Mutating a minibinder against a Streptomyces primase/polymerase domain protein

The target is a DNA primase/polymerase bifunctional N-terminal domain-containing protein from Streptomyces.

Target sequence: MWQGSSASQWLASVSQDPPACRREWLLGLSGIVLLPAGRMWDVVIVPEPLGLRVAGVLEELPLLRPGPVLWDAQRCQVGFFVSPGTSARCRCTGVRCVGDGAWITAPAPQRRWGPLRWLISPDGSGTLNRSEVLADTLHRAAGRPVLALERDPRYC

Starting binder sequence: MAPIFEFDNADDLIQRLAEYVDEFSAFIVVRYNDKNSSDAERRRFERVAQRVLRAYQRRRRRRR

Predicted structure:
């Protein structure tokens, strides 16, 4: 019970009005809020078939806890929440990495049903998908590189 | 992959949300024209867009 409150607090913390976000998730009919990317996380947006496969692989990794994964079934896209700054140091083919300037329409962290839902819910810990692990997993699942990361931060 | 919705600024997004009530997306990109105003514009965008989203969801539910 308390863990759901911690997840809501963490997810809403990027908003200018976190209590309003939590109220909308709890009491609002829409159950969604807009949250800005680029401050505490960036998002890698992946076509649905690839994204669903990769999310499944990430959940199976025995020594690594995955970060949040959001599924927009209406638009057939999956978003993987990664460390902030990933978008500045990546090159993408067939996927997109976004940070500052992007906004994520997010349901309550416990929403695992409906057309906009979490495949892997935020748990309140702040754990994110590791960008290097995600890039490797995407590469293996796609059979080609789709997300390349710069290793020298001076040139990100 | 379906295109990500991209907008030139927050006013453009707010205006077009009213036009595309059934095309809502989880991933929205907004380009800001002035770096100094980007935080203020983000706060305004978040406030106004939340109200638009709330109104949209109410209309959709009532039409059902």
């Amino acid at each position: 019970m308390w863990q759901g409150s911690s997840a809501s607090q963490w997810l809403a913390s990027v908003s200018q009005d976190p209590p309003a976000c939590r109220r909308e998730w709890l009491l609002g009919l829409s159950g969604i809020v807009l949250l800005p990317a680029g401050r505490m996380w960036d998002v890698v947006i992946v076509p649905e078939p690839l994204g669903l496969r990769v999310a499944g692989v990430l959940e199976e990794l025995p020594l690594l806890r995955p970060g949040p994964v959001l599924w927009d079934a209406q638009r057939c896209q999956v978003g993987f929440f990664v460390s902030p700054g990933t978008s500045a140091r990546c090159r993408c083919t067939g996927v997109r990495c976004v940070g500052d300037g992007a906004w994520i329409t997010a349901p309550a962290p416990q929403r695992r049903w409906g057309p906009l839902r979490w495949l892997i819910s935020p748990d309140g810990s702040g754990t994110l998908n590791r960008s290097e692990v995600l890039a490797d997993t995407l590469h293996r699942a796609a059979g080609r590189p789709v997300l390349a990361l710069e290793r020298d931060p001076r040139y990100c | 992959m379906a295109p990500i919705f991209e907008f030139d600024n927050a006013d453009d997004l707010i205006q077009r949300l009213a036009e595309y009530v059934d095309e809502f997306s989880a991933f929205i990109v907004v380009r800001y024209n002035d770096k100094n105003s980007s935080d203020a514009e983000r706060r305004r965008f978040e406030r106004v867009a939340q109200r638009v989203l709330r109104a949209y969801q109410r209309r959709r539910r009532r039409r059902r």

Every structure and every verdict on binding here comes from computation, with no experimental measurement behind it.

Mutant 1. Together, P3L, A26G and Q50N are predicted to boost binding greatly. In the binder's first strand, Leu3 rests against target Arg75, whereas proline only grazed target Gln77. Loop residue Gly26 makes a new backbone hydrogen bond to target Thr105, perhaps because glycine can bend in ways alanine cannot. In the second helix, the shorter Asn50 keeps glutamine's hydrogen bond to the backbone of target Leu34 but leaves neighboring Val33. The binder's first two residues also gain contacts. The credit cannot be divided, and all three mutations carry forward.

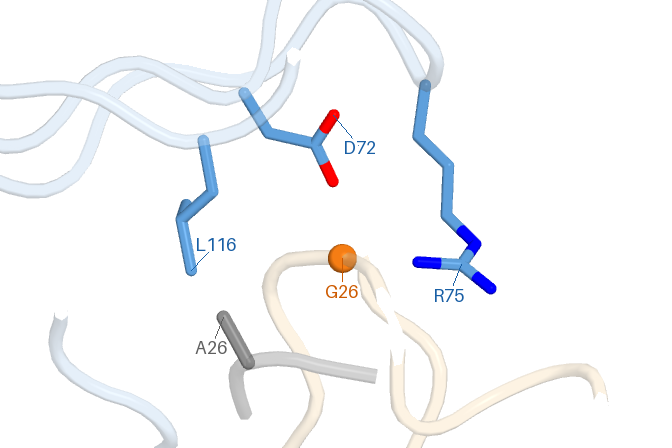
A26G near target Asp72, Arg75 and Leu116, with the old binder laid onto the new pose, the old side chain gray, the new residue orange and target residues blue. Dashes in these pictures mark polar contacts in a single prediction; the text counts only contacts that most of the models share.

Mutant 2. F27Y with R54K gives a predicted loss against the best design so far. Binder Phe27 reaches from a loop into a largely hydrophobic pocket that includes target Ile45, Leu70, Ile104 and Leu116. Tyrosine keeps the same contacts, but its hydroxyl may be costly to bury. In the second helix, Lys54 only brushes target Glu24, against which arginine packed. Either could be responsible, and neither is kept.

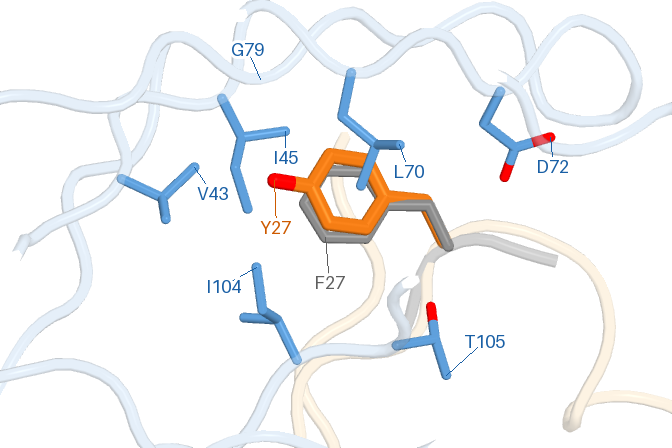
F27Y among target Ile45, Leu70, Asp72 and Ile104.

Mutant 3. Predicted binding is about unchanged by F27L and Q57L. Binder Leu27 stays in the pocket, giving up target Gly79 and Leu116 but reaching Gln77, which suggests that a smaller hydrophobic side chain can serve. Late in the second helix, Leu57 lies on target Ser30, where glutamine lay on Ile32. Binder Met1 loses its backbone hydrogen bond to target Gln77. The best design so far stands.

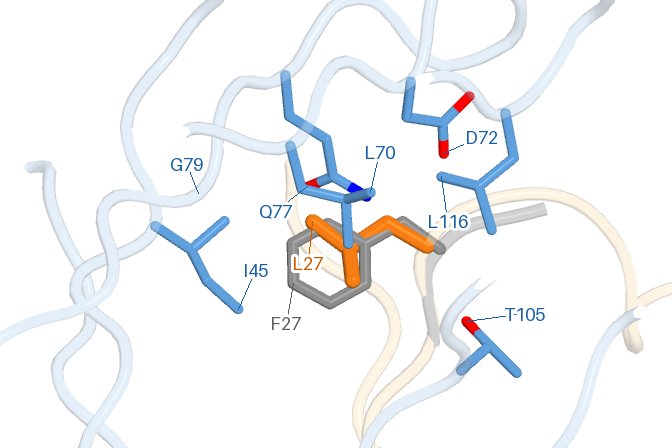
F27L with target Ile45, Leu70, Gln77 and Leu116.

Mutant 4. The combination of A2S, Y32K and L53H is predicted to diminish binding sharply. The mutant cannot be placed on the target with confidence, so only the old contacts offer clues. Binder Ala2 lay against target Ile45, Tyr32 against target Trp103, and Leu53 against target Ile32, Val33 and Leu34. Each mutation puts a more polar side chain on a hydrophobic surface, a plausible reason for the loss. All are dropped.

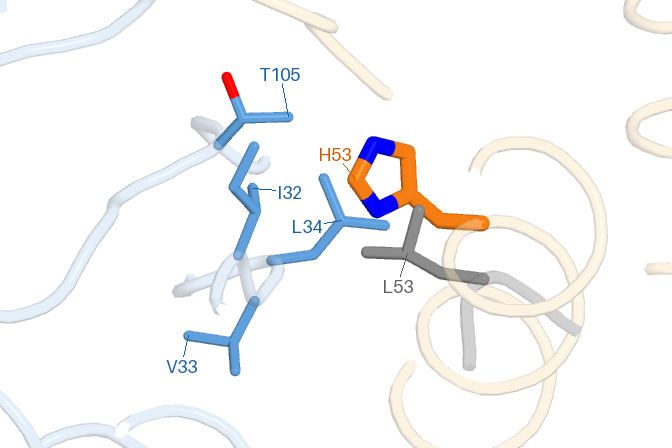
L53H beside target Ile32, Val33 and Leu34.

Mutant 5. G26S and R61A make no appreciable difference to predicted binding. Binder Ser26 keeps the backbone bond to target Thr105 and adds hydrogen bonds to target Gln74 and Arg75, so glycine is not required here. Near the binder's C-terminus, Ala61 meets target Leu29, where arginine had no lasting partner. Binder Val29 gains target Ile104, while Met1 loses its bond to target Gln77. The extra polar contacts bring no net benefit, and neither mutation is adopted.

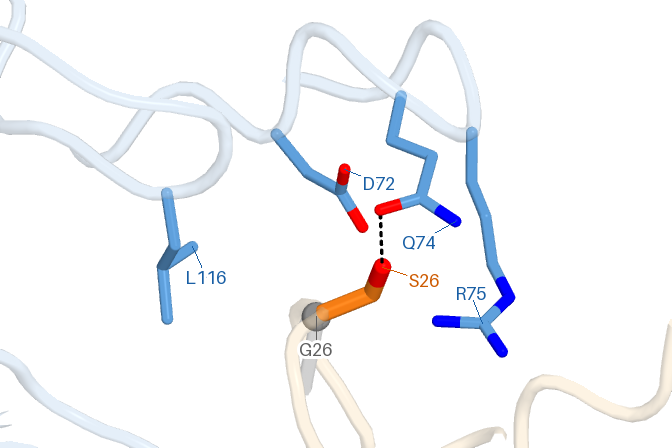
G26S next to target Gln74 and Arg75.

Mutant 6. A predicted gain follows from I28V with R43A. Val28, in the binder's second strand, preserves the backbone pairing with target Thr105 while shedding isoleucine's packing there. In the second helix, Ala43 still touches target Gln16 but lacks the earlier hydrogen bond, and binder Phe24 now meets target Leu34. The contacts do not clearly explain the gain, though trimming side chains may let the binder settle better. This becomes the best design so far.

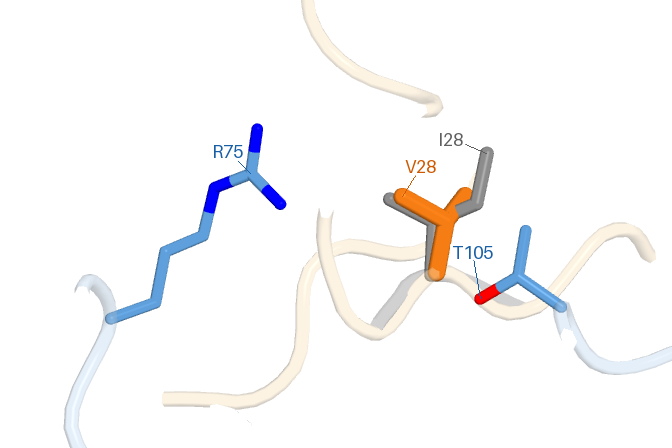
I28V with target Arg75 and Thr105.

Mutant 7. A43L plus E46M produces a large predicted loss. Binder Leu43 touches target Gln16 just as alanine did. One helical turn along, Glu46 hydrogen-bonded to the backbone of target Gln16 and to Trp103, and packed against Pro36. Methionine lies on target Leu34 and Trp103 but makes neither bond, which may be the main cost. Binder Arg42 also loses its salt bridge to target Asp100. Both mutations are discarded.

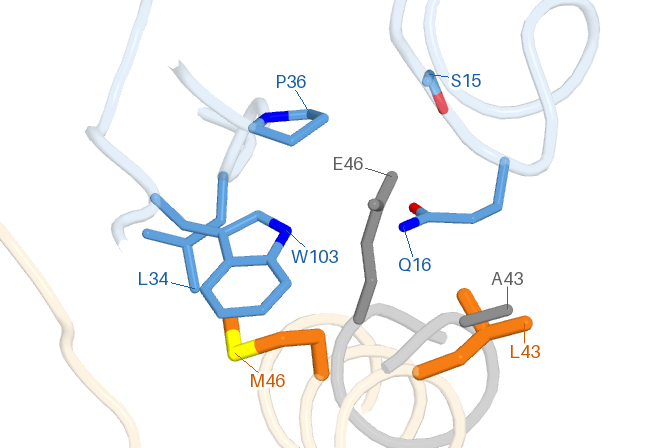
E46M and A43L near target Gln16, Leu34, Pro36 and Trp103.

Mutant 8. A49Q and R58H, both in the binder's second helix, are predicted to diminish binding steeply, and no reliable model of the complex emerges. Ala49 sat at the edge of contact with target Leu34, where glutamine may be too large. Arg58 formed a salt bridge with target Glu24, which the shorter, mostly neutral histidine is unlikely to reproduce. Neither mutation is retained.

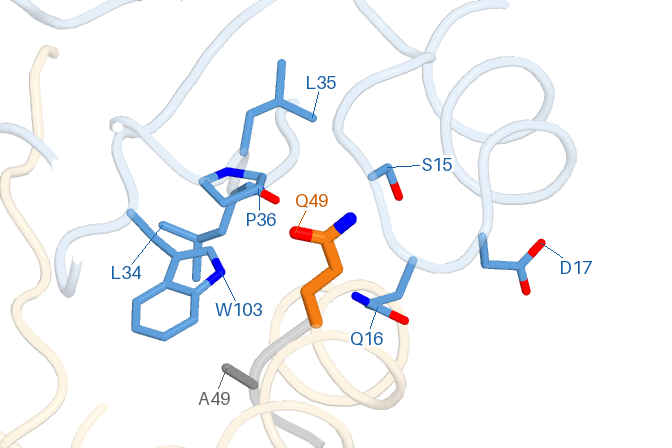
A49Q laid onto the earlier design's pose, near target Gln16, Leu34, Pro36 and Trp103.

Mutant 9. With V28L and E46Y, the predicted loss is large. Binder Leu28 maintains the strand pairing and adds packing against target Thr105. Tyr46 hydrogen-bonds to the backbone of target Leu34, but glutamate's bonds to target Gln16 and Trp103 disappear. Binder Glu23 also loses its salt bridge to target Arg75. New contacts elsewhere apparently fail to compensate, so the design keeps Val28 and Glu46.

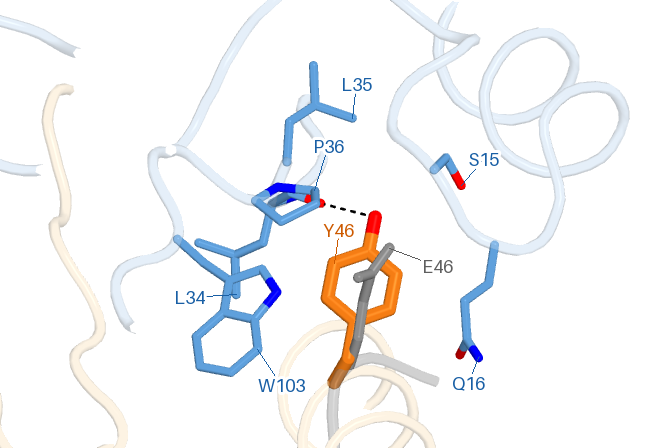
E46Y among target Gln16, Leu34, Pro36 and Trp103.

Mutant 10. F24L, S25G and Y32W are together predicted to diminish binding substantially. In the binder's first helix, Leu24 contacts target Arg75 instead of Leu34, and binder Leu53 loses Leu34 as well. Loop residue Gly25 stays as peripheral as serine, while Trp32 reproduces tyrosine's backbone bond to target Gly101 and its packing on Trp103. Uncovering target Leu34 and loosening the loop could both contribute, but the contacts changed little for so large a loss. None carries forward.

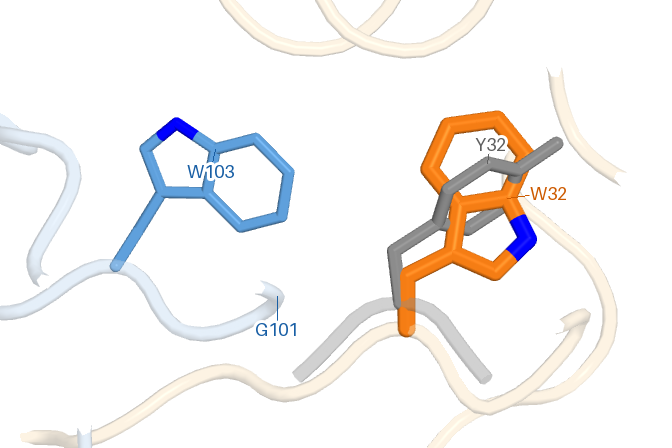
Y32W beside target Gly101 and Trp103.

Mutant 11. A2L paired with F5I is predicted to boost binding. At the binder's N-terminus, alanine touched target Ile45 and made a backbone bond to Gln77. Leucine gives up that bond but spreads across target Ile45, Gln77 and Arg96, probably burying more surface. Position 5, in the first strand, has no persistent target contact before or after, so any effect is likely indirect. Binder Phe7 and Arg42 now reach target Trp103, and Phe24 reaches target Thr105. Both mutations join the best design so far.

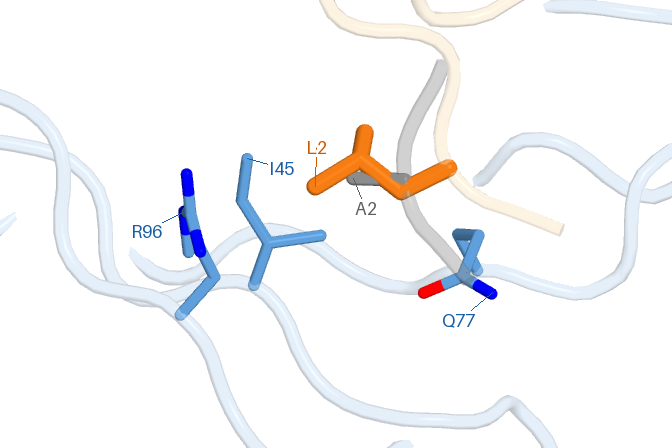
A2L with target Ile45, Gln77 and Arg96.

Mutant 12. L17M and A49G leave predicted binding essentially level. Met17, in the binder's first helix, skims target Leu34, where leucine had no regular contact, and Gly49 skims it as alanine did. Binder Phe24 and Leu53 both slip off Leu34 without evident cost, so losing those contacts alone probably does not explain mutant 10. Neither mutation is taken up.

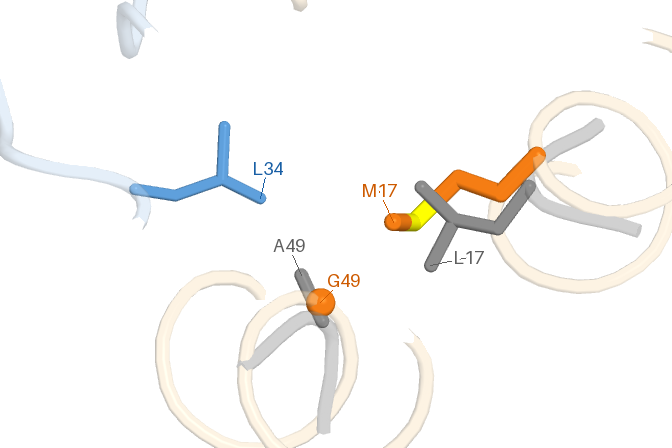
A49G and L17M around target Leu34.

Mutant 13. Q57L with R58D has a neutral predicted effect. Binder Gln57 packed against target Ile32 and hydrogen-bonded to its backbone, while Arg58 lightly touched target Glu24 and Leu27. Neither replacement holds a contact, and binder Leu53 leaves target Val33. Binder Arg54, however, forms a salt bridge with target Glu24, suggesting that the helix's arginines can stand in for one another. The best design so far is unchanged.

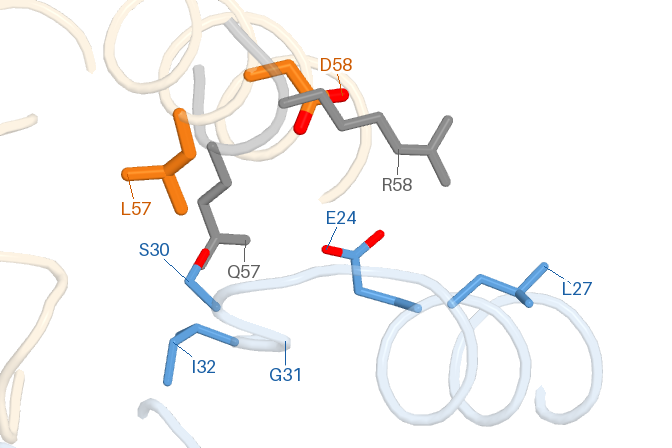
Q57L and R58D near target Glu24, Leu27 and Ile32.

Mutant 14. A heavy predicted loss accompanies V30A, E46Q and R61Q, and the binder's placement becomes uncertain. Binder Val30 paired its backbone with target Trp103 and packed against Leu34, which alanine may be too short to reach. Gln46 resembles glutamate in shape but lacks the charge that can strengthen hydrogen bonds to target Gln16 and Trp103. Gln61 cannot form the salt bridge that arginine now makes with target Glu24. The causes cannot be separated, and all three are set aside.

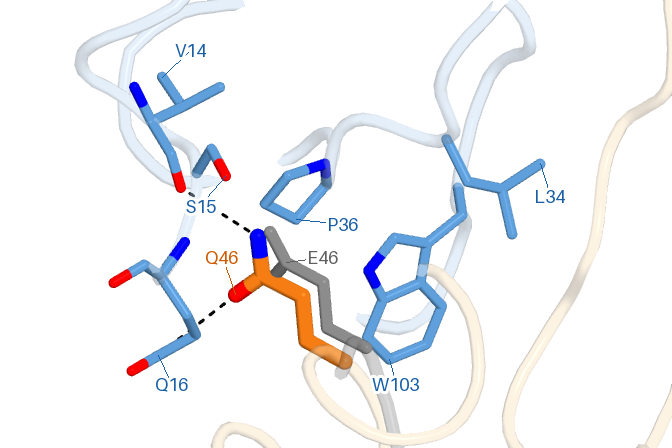
E46Q with target Gln16, Pro36 and Trp103.

Mutant 15. M1G and Q57L are predicted to diminish binding. Binder Met1 made a backbone-to-backbone hydrogen bond with target Arg75, which the more flexible glycine only grazes. Leu57 packs against target Ser30 and Ile32 without glutamine's hydrogen bond. Binder Phe7, Phe24 and Val29 also lose packing. Since Q57L appeared in two neutral mutants, M1G is the likelier cause, though it is never tested alone. Neither is kept.

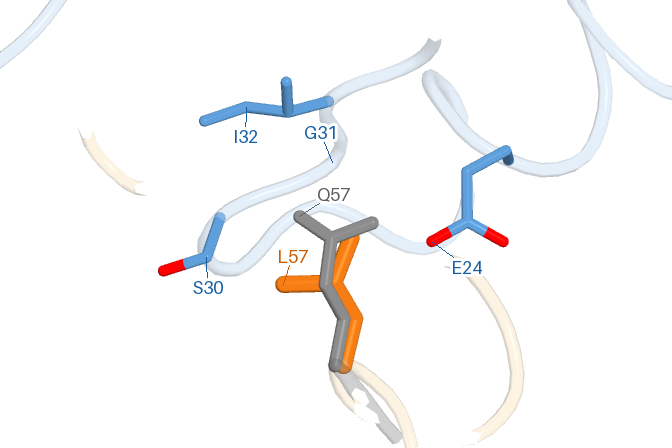
Q57L beside target Ser30, Gly31 and Ile32.

Mutant 16. For F7M, A49F and Q57P, the predicted loss is severe, with no dependable bound structure. Met7 removes the first-strand aromatic ring that lay against target Trp103. Phe49 puts bulk near target Leu34, where only alanine and glycine have been tolerated. Pro57 cannot make glutamine's hydrogen bond to target Ile32 and may kink the binder's helix. All three are left behind.

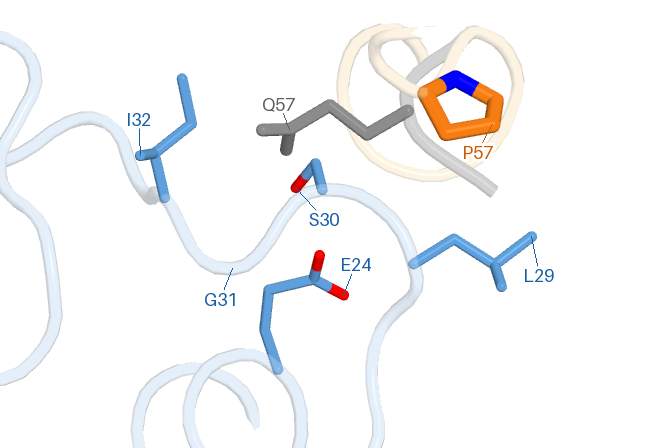
Q57P near target Leu29, Ser30 and Ile32.

Mutant 17. Combining F27Y and E46M is predicted to diminish binding drastically, and the modelled arrangement is too uncertain to interpret. Tyr27 would bring a hydroxyl into the pocket around target Leu70 and Ile104, while Met46 would forfeit the hydrogen bonds to target Gln16 and Trp103. Both mutations appeared in earlier losses, consistent with each site preferring its original chemistry. Neither is adopted.

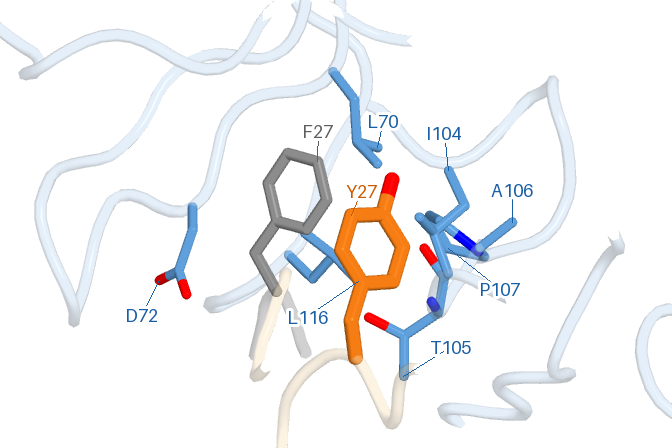
F27Y laid onto the earlier design's pose, among target Leu70, Asp72, Ile104 and Leu116.

The best design overall is mutant 11, carrying A2L, P3L, F5I, A26G, I28V, R43A and Q50N. Its interface is modelled with confidence, and its predicted gain over the start is large.

Final binder sequence: MLLIIEFDNADDLIQRLAEYVDEFSGFVVVRYNDKNSSDAERARFERVANRVLRAYQRRRRRRR

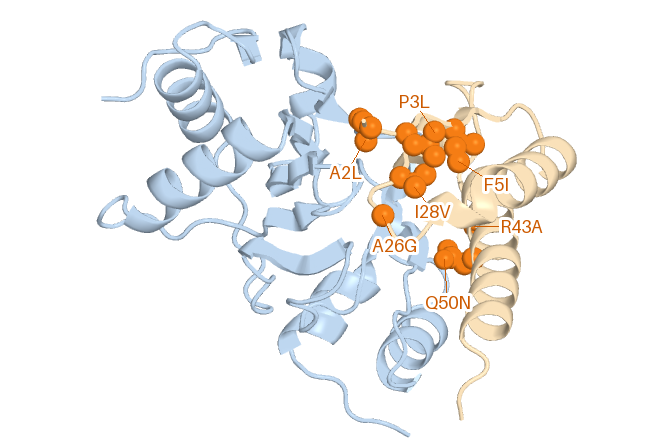
The whole final complex, with the target pale blue, the binder pale orange and the side chains that differ from the start as orange spheres.

The predictions favor a binder whose second strand pairs through Val28, Val30 and Tyr32 with the backbone of target Thr105, Trp103 and Gly101. Just before that strand, they favor a small residue at binder position 26 and phenylalanine or leucine at 27, filling the pocket around target Ile45, Leu70 and Ile104. At the N-terminus, the favored design keeps Met1 and lays Leu2 across target Ile45, Gln77 and Arg96.

On the second helix, the predictions favor Glu46 bonding to target Gln16 and Trp103, a small residue at 49, Asn50 bonding to the backbone of target Leu34, hydrophobic Leu53 on target Ile32 through Leu34, and an arginine within reach of target Glu24. Positions 57, 58 and 61 tolerate some changes. Because mutations always came in groups, the warnings are inferences: avoid replacing Glu46 or Tyr32, adding a hydroxyl at 27, enlarging 49, making 53 polar or putting proline in this helix.